The target is the bacterial protein Lmo2690.

Target sequence: MITNESIMDATLCMMAKHGIKGSTTRQLAEAAGINEATIFKKFKSKDNLIHMTLEVQFESMKAEINQFFDKDFESAKVFLRQASQFISDIYEKYRDFMVISVREMGSKDMEFIDPSIVEYLYERVNEKVKEMVPSKNSAQEADAISLILNSVILLIMVEKVRDDIYKRPPTITTTADSLADVLLKLLK

Starting minibinder sequence: SEFDYKRDDLVLYFFKAMFAMQLIALALFAFGVSEETIRKLYDDVLEYHLEKMKEYVSEDRRERLKKIWEKQKRRAFDFIRRNPDSLRLKFN

All structures and outcomes here are computed rather than measured, so real binding may differ.

Q: What does Arg61Gln, in the binder's third helix, do?

A: It lowers predicted affinity. Arg61 hydrogen-bonds to the backbone of target Arg103 and Met105 and lies against Glu104, Gly106 and Ser107, where a helix gives way to a loop. The glutamine cannot be placed reliably, so the cause is uncertain. The starting sequence remains the working design.

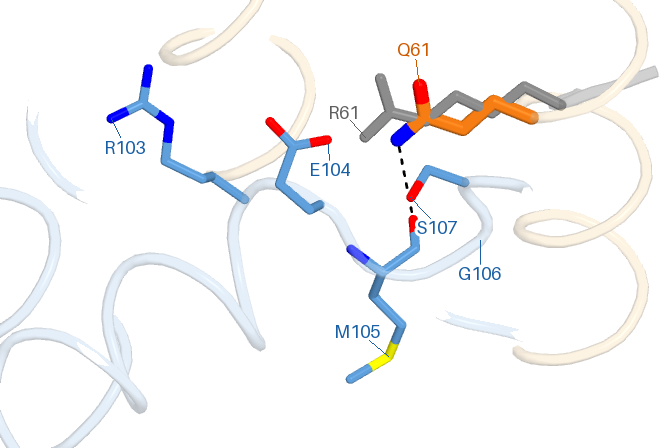
Arg61Gln, with the old side chain in gray, the new one in orange and target residues Arg103 to Ser107 in blue. These views use one predicted model apiece and draw its polar contacts as dashes; some don't hold up in repeat predictions, and the text doesn't count them.

Q: How does Gln72Tyr, further along that helix, fare?

A: Predicted affinity is much higher, and the mutation joins the working design. The glutamine only grazes target Tyr122, whereas the tyrosine rests against Glu119, Tyr122 and Leu154 and hydrogen-bonds to Glu119. Binder Phe19 also gains contact with target Val158. The ring probably fills underused space between target helices while offering its hydroxyl to the acid.

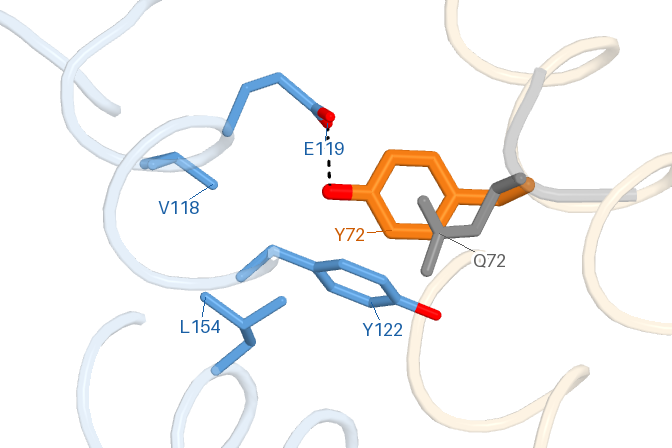
Gln72Tyr with target Val118, Glu119, Tyr122 and Leu154.

Q: What about Leu26Tyr, in the binder's first helix?

A: Predicted affinity is much lower, so Leu26 stays. The leucine touches target Ile148, while the tyrosine meets Leu147 instead. This hydrophobic patch may suit a compact aliphatic side chain better than a long ring with a polar tip.

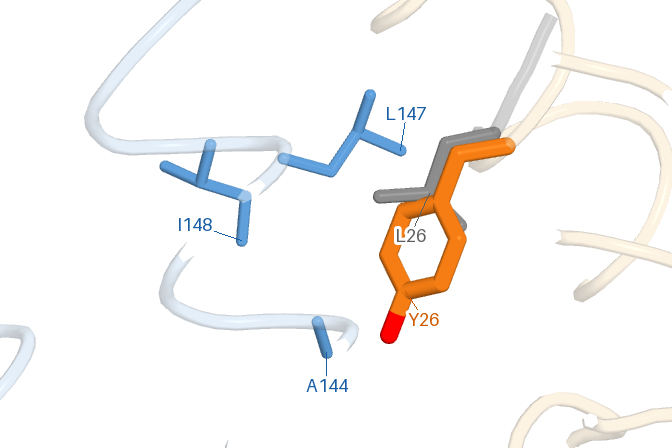
Leu26Tyr beside target Ala144, Leu147 and Ile148.

Q: What happens when Arg61Glu reverses a charge on the binder?

A: Predicted affinity is about the same, and Arg61 is kept. Glutamate touches only target Gly106, giving up the arginine's backbone hydrogen bonds. Elsewhere, binder Asp8 loses its salt bridge to target Arg103, and binder Arg7 hydrogen-bonds to that residue's backbone, bringing like charges close. Arginine's contacts at position 61 therefore look dispensable, which leaves the glutamine result unexplained.

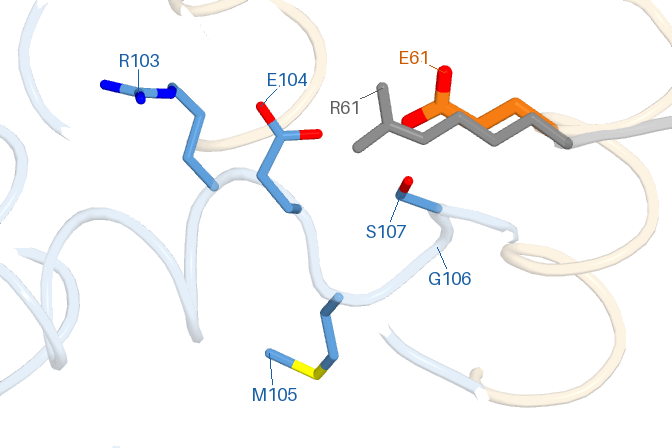
Arg61Glu alongside target residues Arg103 to Ser107.

Q: How does the binder's first helix take Gln22Arg?

A: The trial gives much lower predicted affinity, and Gln22 stays. Arginine keeps the glutamine's contact with target Leu147 and adds a hydrogen bond and packing with Tyr122, but binder Tyr72 no longer rests against target Glu119. The longer, charged side chain may crowd the area around that tyrosine, costing more than its new bond is worth.

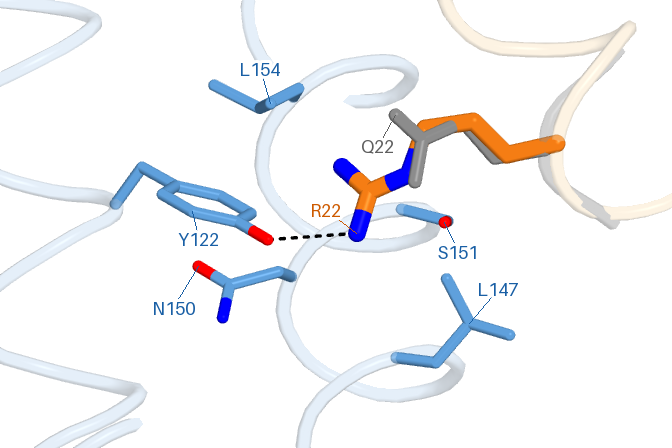
Gln22Arg among target Tyr122, Leu147, Asn150, Ser151 and Leu154.

Q: Does Tyr5Arg, near the binder's N-terminus, make a difference?

A: Predicted affinity hardly moves, and the working design keeps Tyr5. Both side chains lie against target Tyr166, suggesting that arginine's long stem and flat tip can stand in for a ring here.

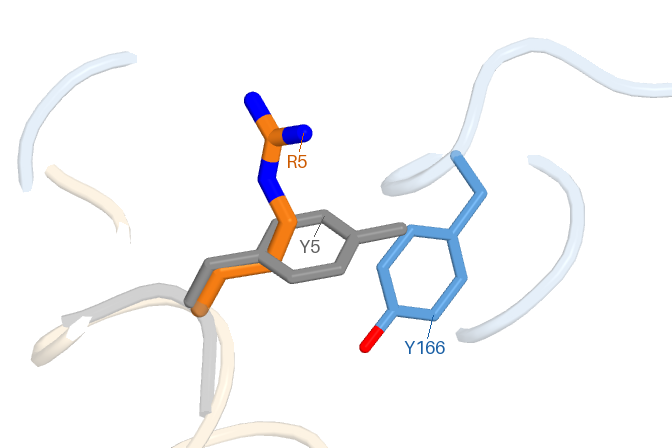
Tyr5Arg next to target Tyr166.

Q: What comes of Tyr13Asp, also in the binder's first helix?

A: Predicted affinity is higher, and Asp13 is carried forward. The tyrosine merely brushes target Arg162, while aspartate forms a salt bridge with it. Binder Tyr5 also gains contact with target Ile165, and binder Leu12 with target Val158. A short polar partner for Arg162 seems to fit better than a bulky ring.

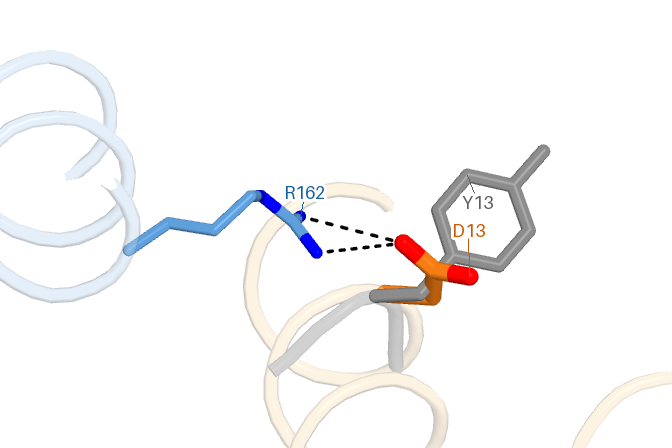
Tyr13Asp with target Arg162.

Q: What is the effect of Phe79Met, late in the binder's third helix?

A: There is little change in predicted affinity, so the mutation is set aside. Phenylalanine covers target Asp143, Ala144 and Leu147, and methionine reaches all but Ala144. An aromatic ring appears unnecessary here.

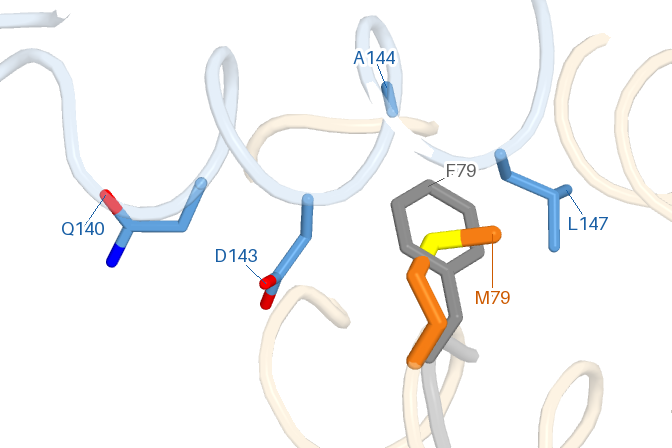
Phe79Met near target Gln140, Asp143, Ala144 and Leu147.

Q: What if Asp13Asn removes the charge at binder position 13?

A: Predicted affinity holds steady, and Asp13 stays. A hydrogen bond to target Arg162 replaces the salt bridge. Binder Asp9 gains a backbone hydrogen bond to target Tyr166, while binder Tyr5 loses touch with target Ile165. The advantage over tyrosine thus seems to come from a small polar group, with the charge optional.

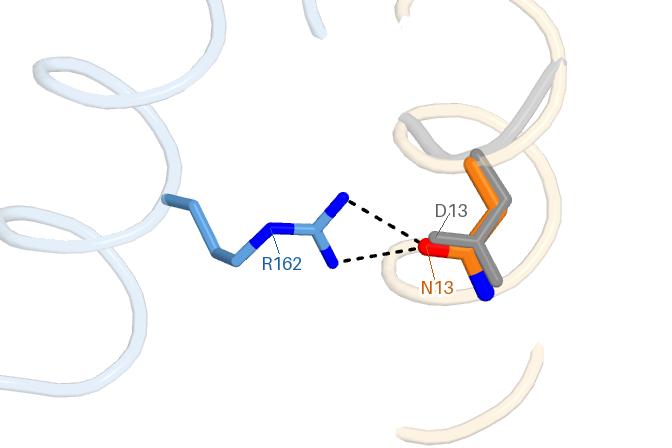
Asp13Asn with target Arg162.

Q: How does Leu12Ala, at the neighboring binder position, turn out?

A: It leaves predicted affinity much lower and is dropped. Leucine nestles against target Val158, Val161 and Arg162, but alanine reaches only Arg162. Binder Phe15 picks up contacts with target Val102, Val118 and Val158, yet these apparently cannot replace the leucine's hydrophobic bulk.

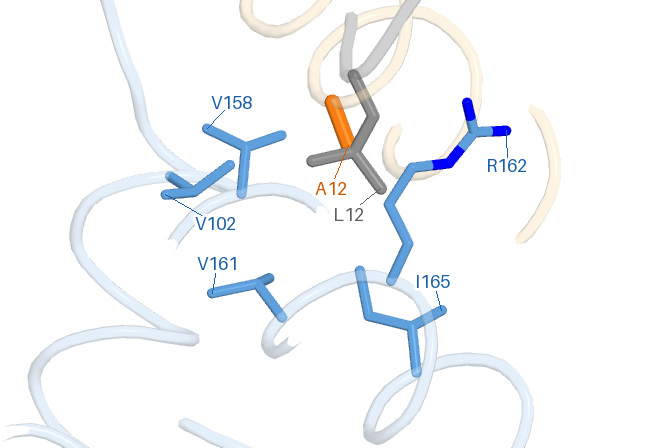
Leu12Ala among target Val102, Val158, Val161, Arg162 and Ile165.

Q: What follows when Phe79Asp puts an acid in the binder's third helix?

A: Predicted affinity is roughly unchanged, and the mutation is not adopted. Aspartate still touches target Asp143 and Leu147, but loses Ala144 and sits near the negative charge of Asp143. Binder Tyr72 loses its hydrogen bond to target Glu119, and binder Phe19 its contact with target Val158. New packing may compensate, as binder Asp9 meets target Tyr166 and binder Phe15 meets target Val102 and Val118.

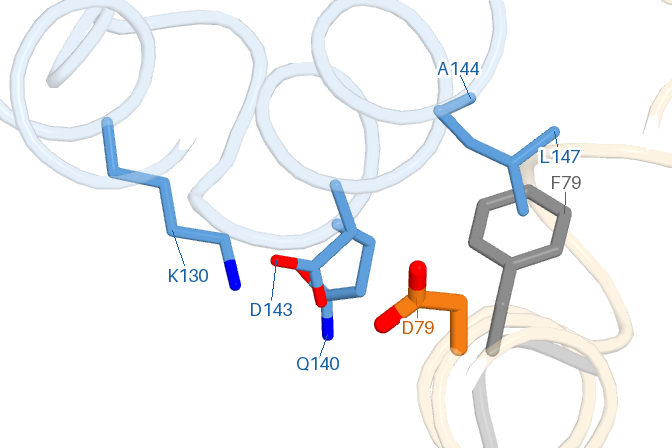
Phe79Asp near target Lys130, Gln140, Asp143, Ala144 and Leu147.

Q: What does Phe19Tyr do in the middle of the binder's first helix?

A: Predicted affinity is lower, so Phe19 remains. Either ring lies against target Leu154, Leu155 and Val158, so the contacts alone do not explain the difference. One possibility is the cost of burying a hydroxyl among nonpolar side chains.

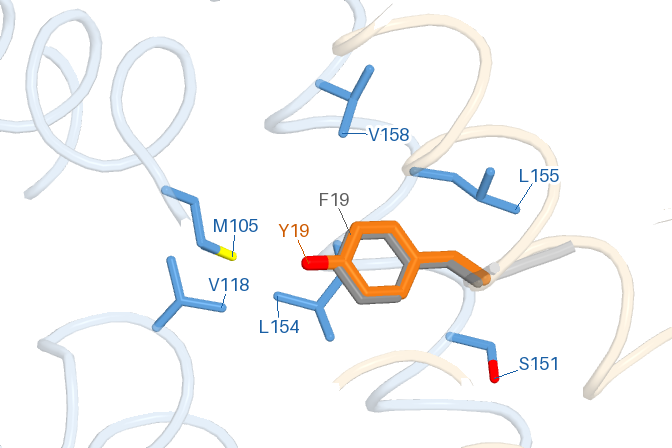
Phe19Tyr with target residues including Leu154, Leu155 and Val158.

Q: How does the binder mutation Phe79Val compare?

A: It gives higher predicted affinity and enters the working design. Valine touches target Asp143, Ala144 and Leu147, just as phenylalanine does, so no new contact accounts for the gain. Since methionine and aspartate make little difference, a compact, branched hydrophobic shape may simply sit more comfortably.

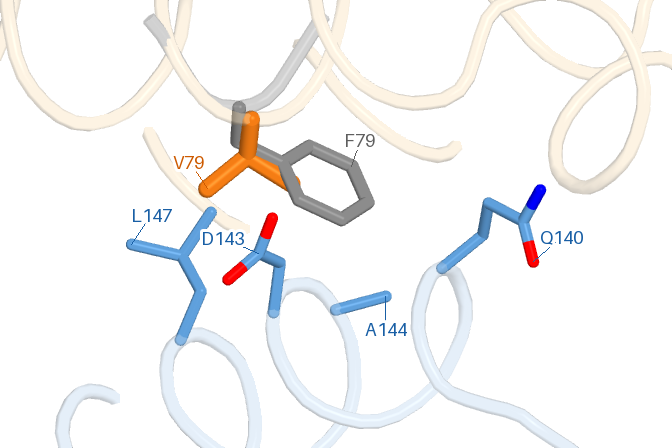
Phe79Val near target Gln140, Asp143, Ala144 and Leu147.

Q: And Phe15Tyr, in the binder's first helix?

A: The result is lower predicted affinity, and Phe15 is retained. Phenylalanine touches target Met105, while tyrosine also reaches Val102, Val118, Leu154 and Val158. Binder Phe19 trades target Val158 for Tyr122 and Ser151, binder Gln22 gains a hydrogen bond to target Tyr122, and binder Tyr5 leaves target Ile165. The broader contact may be outweighed by these shifts, or by placing a hydroxyl in greasy surroundings.

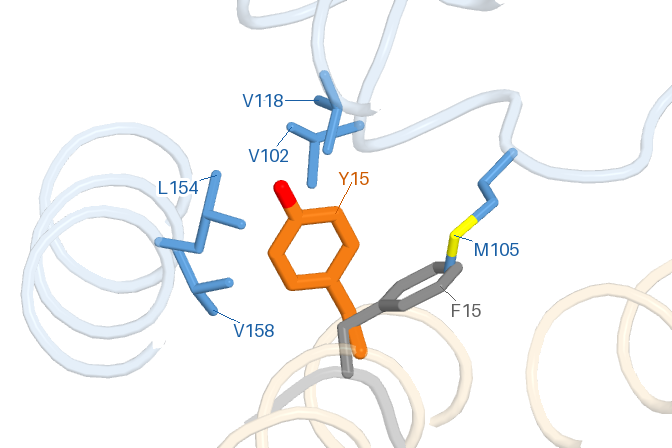
Phe15Tyr among target Val102, Met105, Val118, Leu154 and Val158.

Q: Where does the binder mutation Phe19Arg lead?

A: To much lower predicted affinity, so Phe19 stays again. Arginine keeps target Leu154 and Leu155 but exchanges Val158 for Tyr122. Binder Phe15 and Arg64 gain some packing, while binder Tyr5 loses its backbone hydrogen bond to target Tyr166. Together with the tyrosine trial, this suggests that the patch disfavors polar groups, especially charged ones.

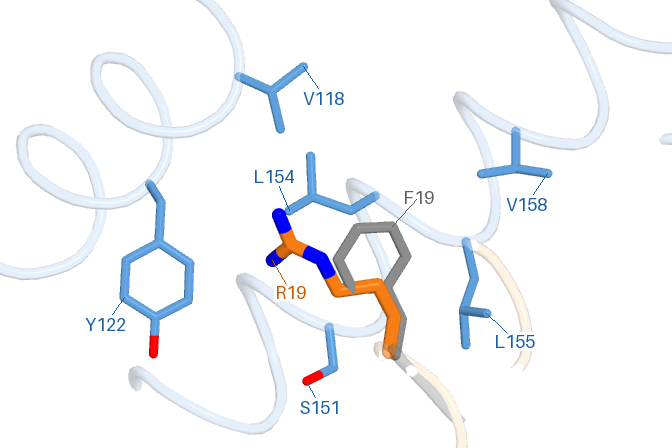
Phe19Arg with target residues including Tyr122, Leu154, Leu155 and Val158.

Q: What happens with Arg64Thr, in the binder's third helix?

A: Predicted affinity stays about level, and Arg64 is kept. Arginine hydrogen-bonds to the backbone of target Gly106, touches Gly106 and Lys108, and forms a salt bridge with Glu111. Threonine retains only the packing against Gly106, and binder Lys16 loses contact with target Leu155. The arginine's polar bonds may be worth little because water competes for them.

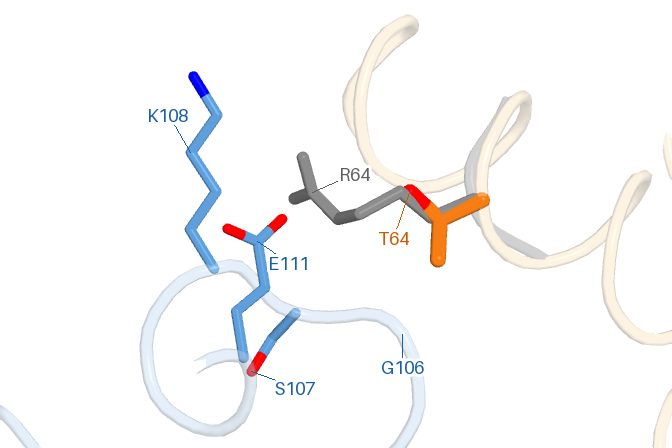
Arg64Thr beside target Gly106, Ser107, Lys108 and Glu111.

Q: How does Tyr5Arg behave now that the binder carries Asp13 and Val79?

A: Once more predicted affinity is essentially the same, and Tyr5 stays. Arginine preserves the packing and backbone hydrogen bond with target Tyr166 but loses Ile165, and binder Asp8 loses its salt bridge to target Arg103. Neither lost contact appears decisive.

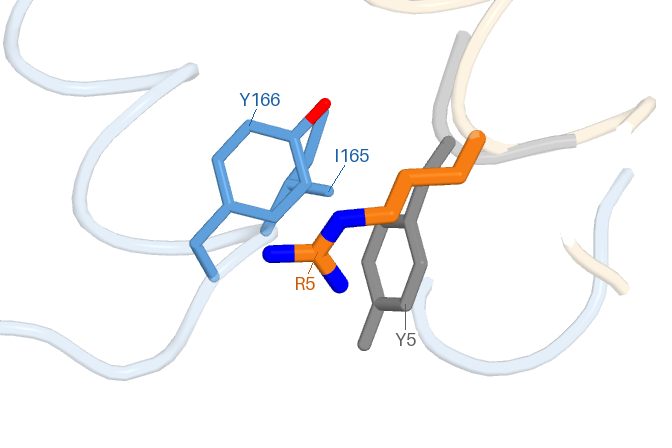
Tyr5Arg next to target Ile165 and Tyr166.

The best design of the series combines Tyr13Asp, Gln72Tyr and Phe79Val. Its predicted affinity is much higher than that of the starting design, and its interface is modelled with confidence.

Final sequence: SEFDYKRDDLVLDFFKAMFAMQLIALALFAFGVSEETIRKLYDDVLEYHLEKMKEYVSEDRRERLKKIWEKYKRRAFDVIRRNPDSLRLKFN

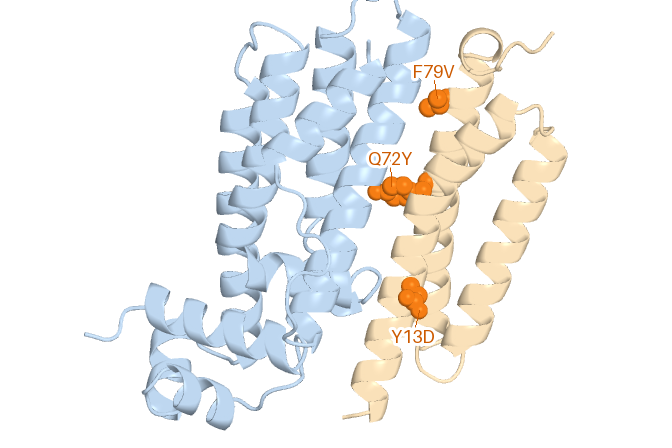
The final complex, with the target in pale blue, the binder in pale orange and binder Asp13, Tyr72 and Val79 as orange spheres.

The predictions favor a binder whose first helix lays nonpolar side chains along the target's hydrophobic stretch from Leu147 to Val161. That means leucine at binder positions 12 and 26 and phenylalanine at 19, with another phenylalanine at 15 against target Met105. On the same helix, they favor glutamine over arginine at 22, and a short polar residue, aspartate or asparagine, at 13 facing target Arg162. On the third helix, they favor tyrosine at 72 against target Glu119 and Tyr122, and valine at 79 against target Asp143, Ala144 and Leu147.

Binder positions 5 and 64 tolerate the replacements tried, while 61 tolerates glutamate but, in the starting design, not glutamine. The changes to avoid are shrinking Leu12 to alanine, swapping Leu26 for tyrosine, adding a hydroxyl to Phe15 or Phe19, and placing arginine at 19 or 22. On this target, matching a side chain's size and polarity to its surroundings appears to matter more for predicted affinity than adding contacts.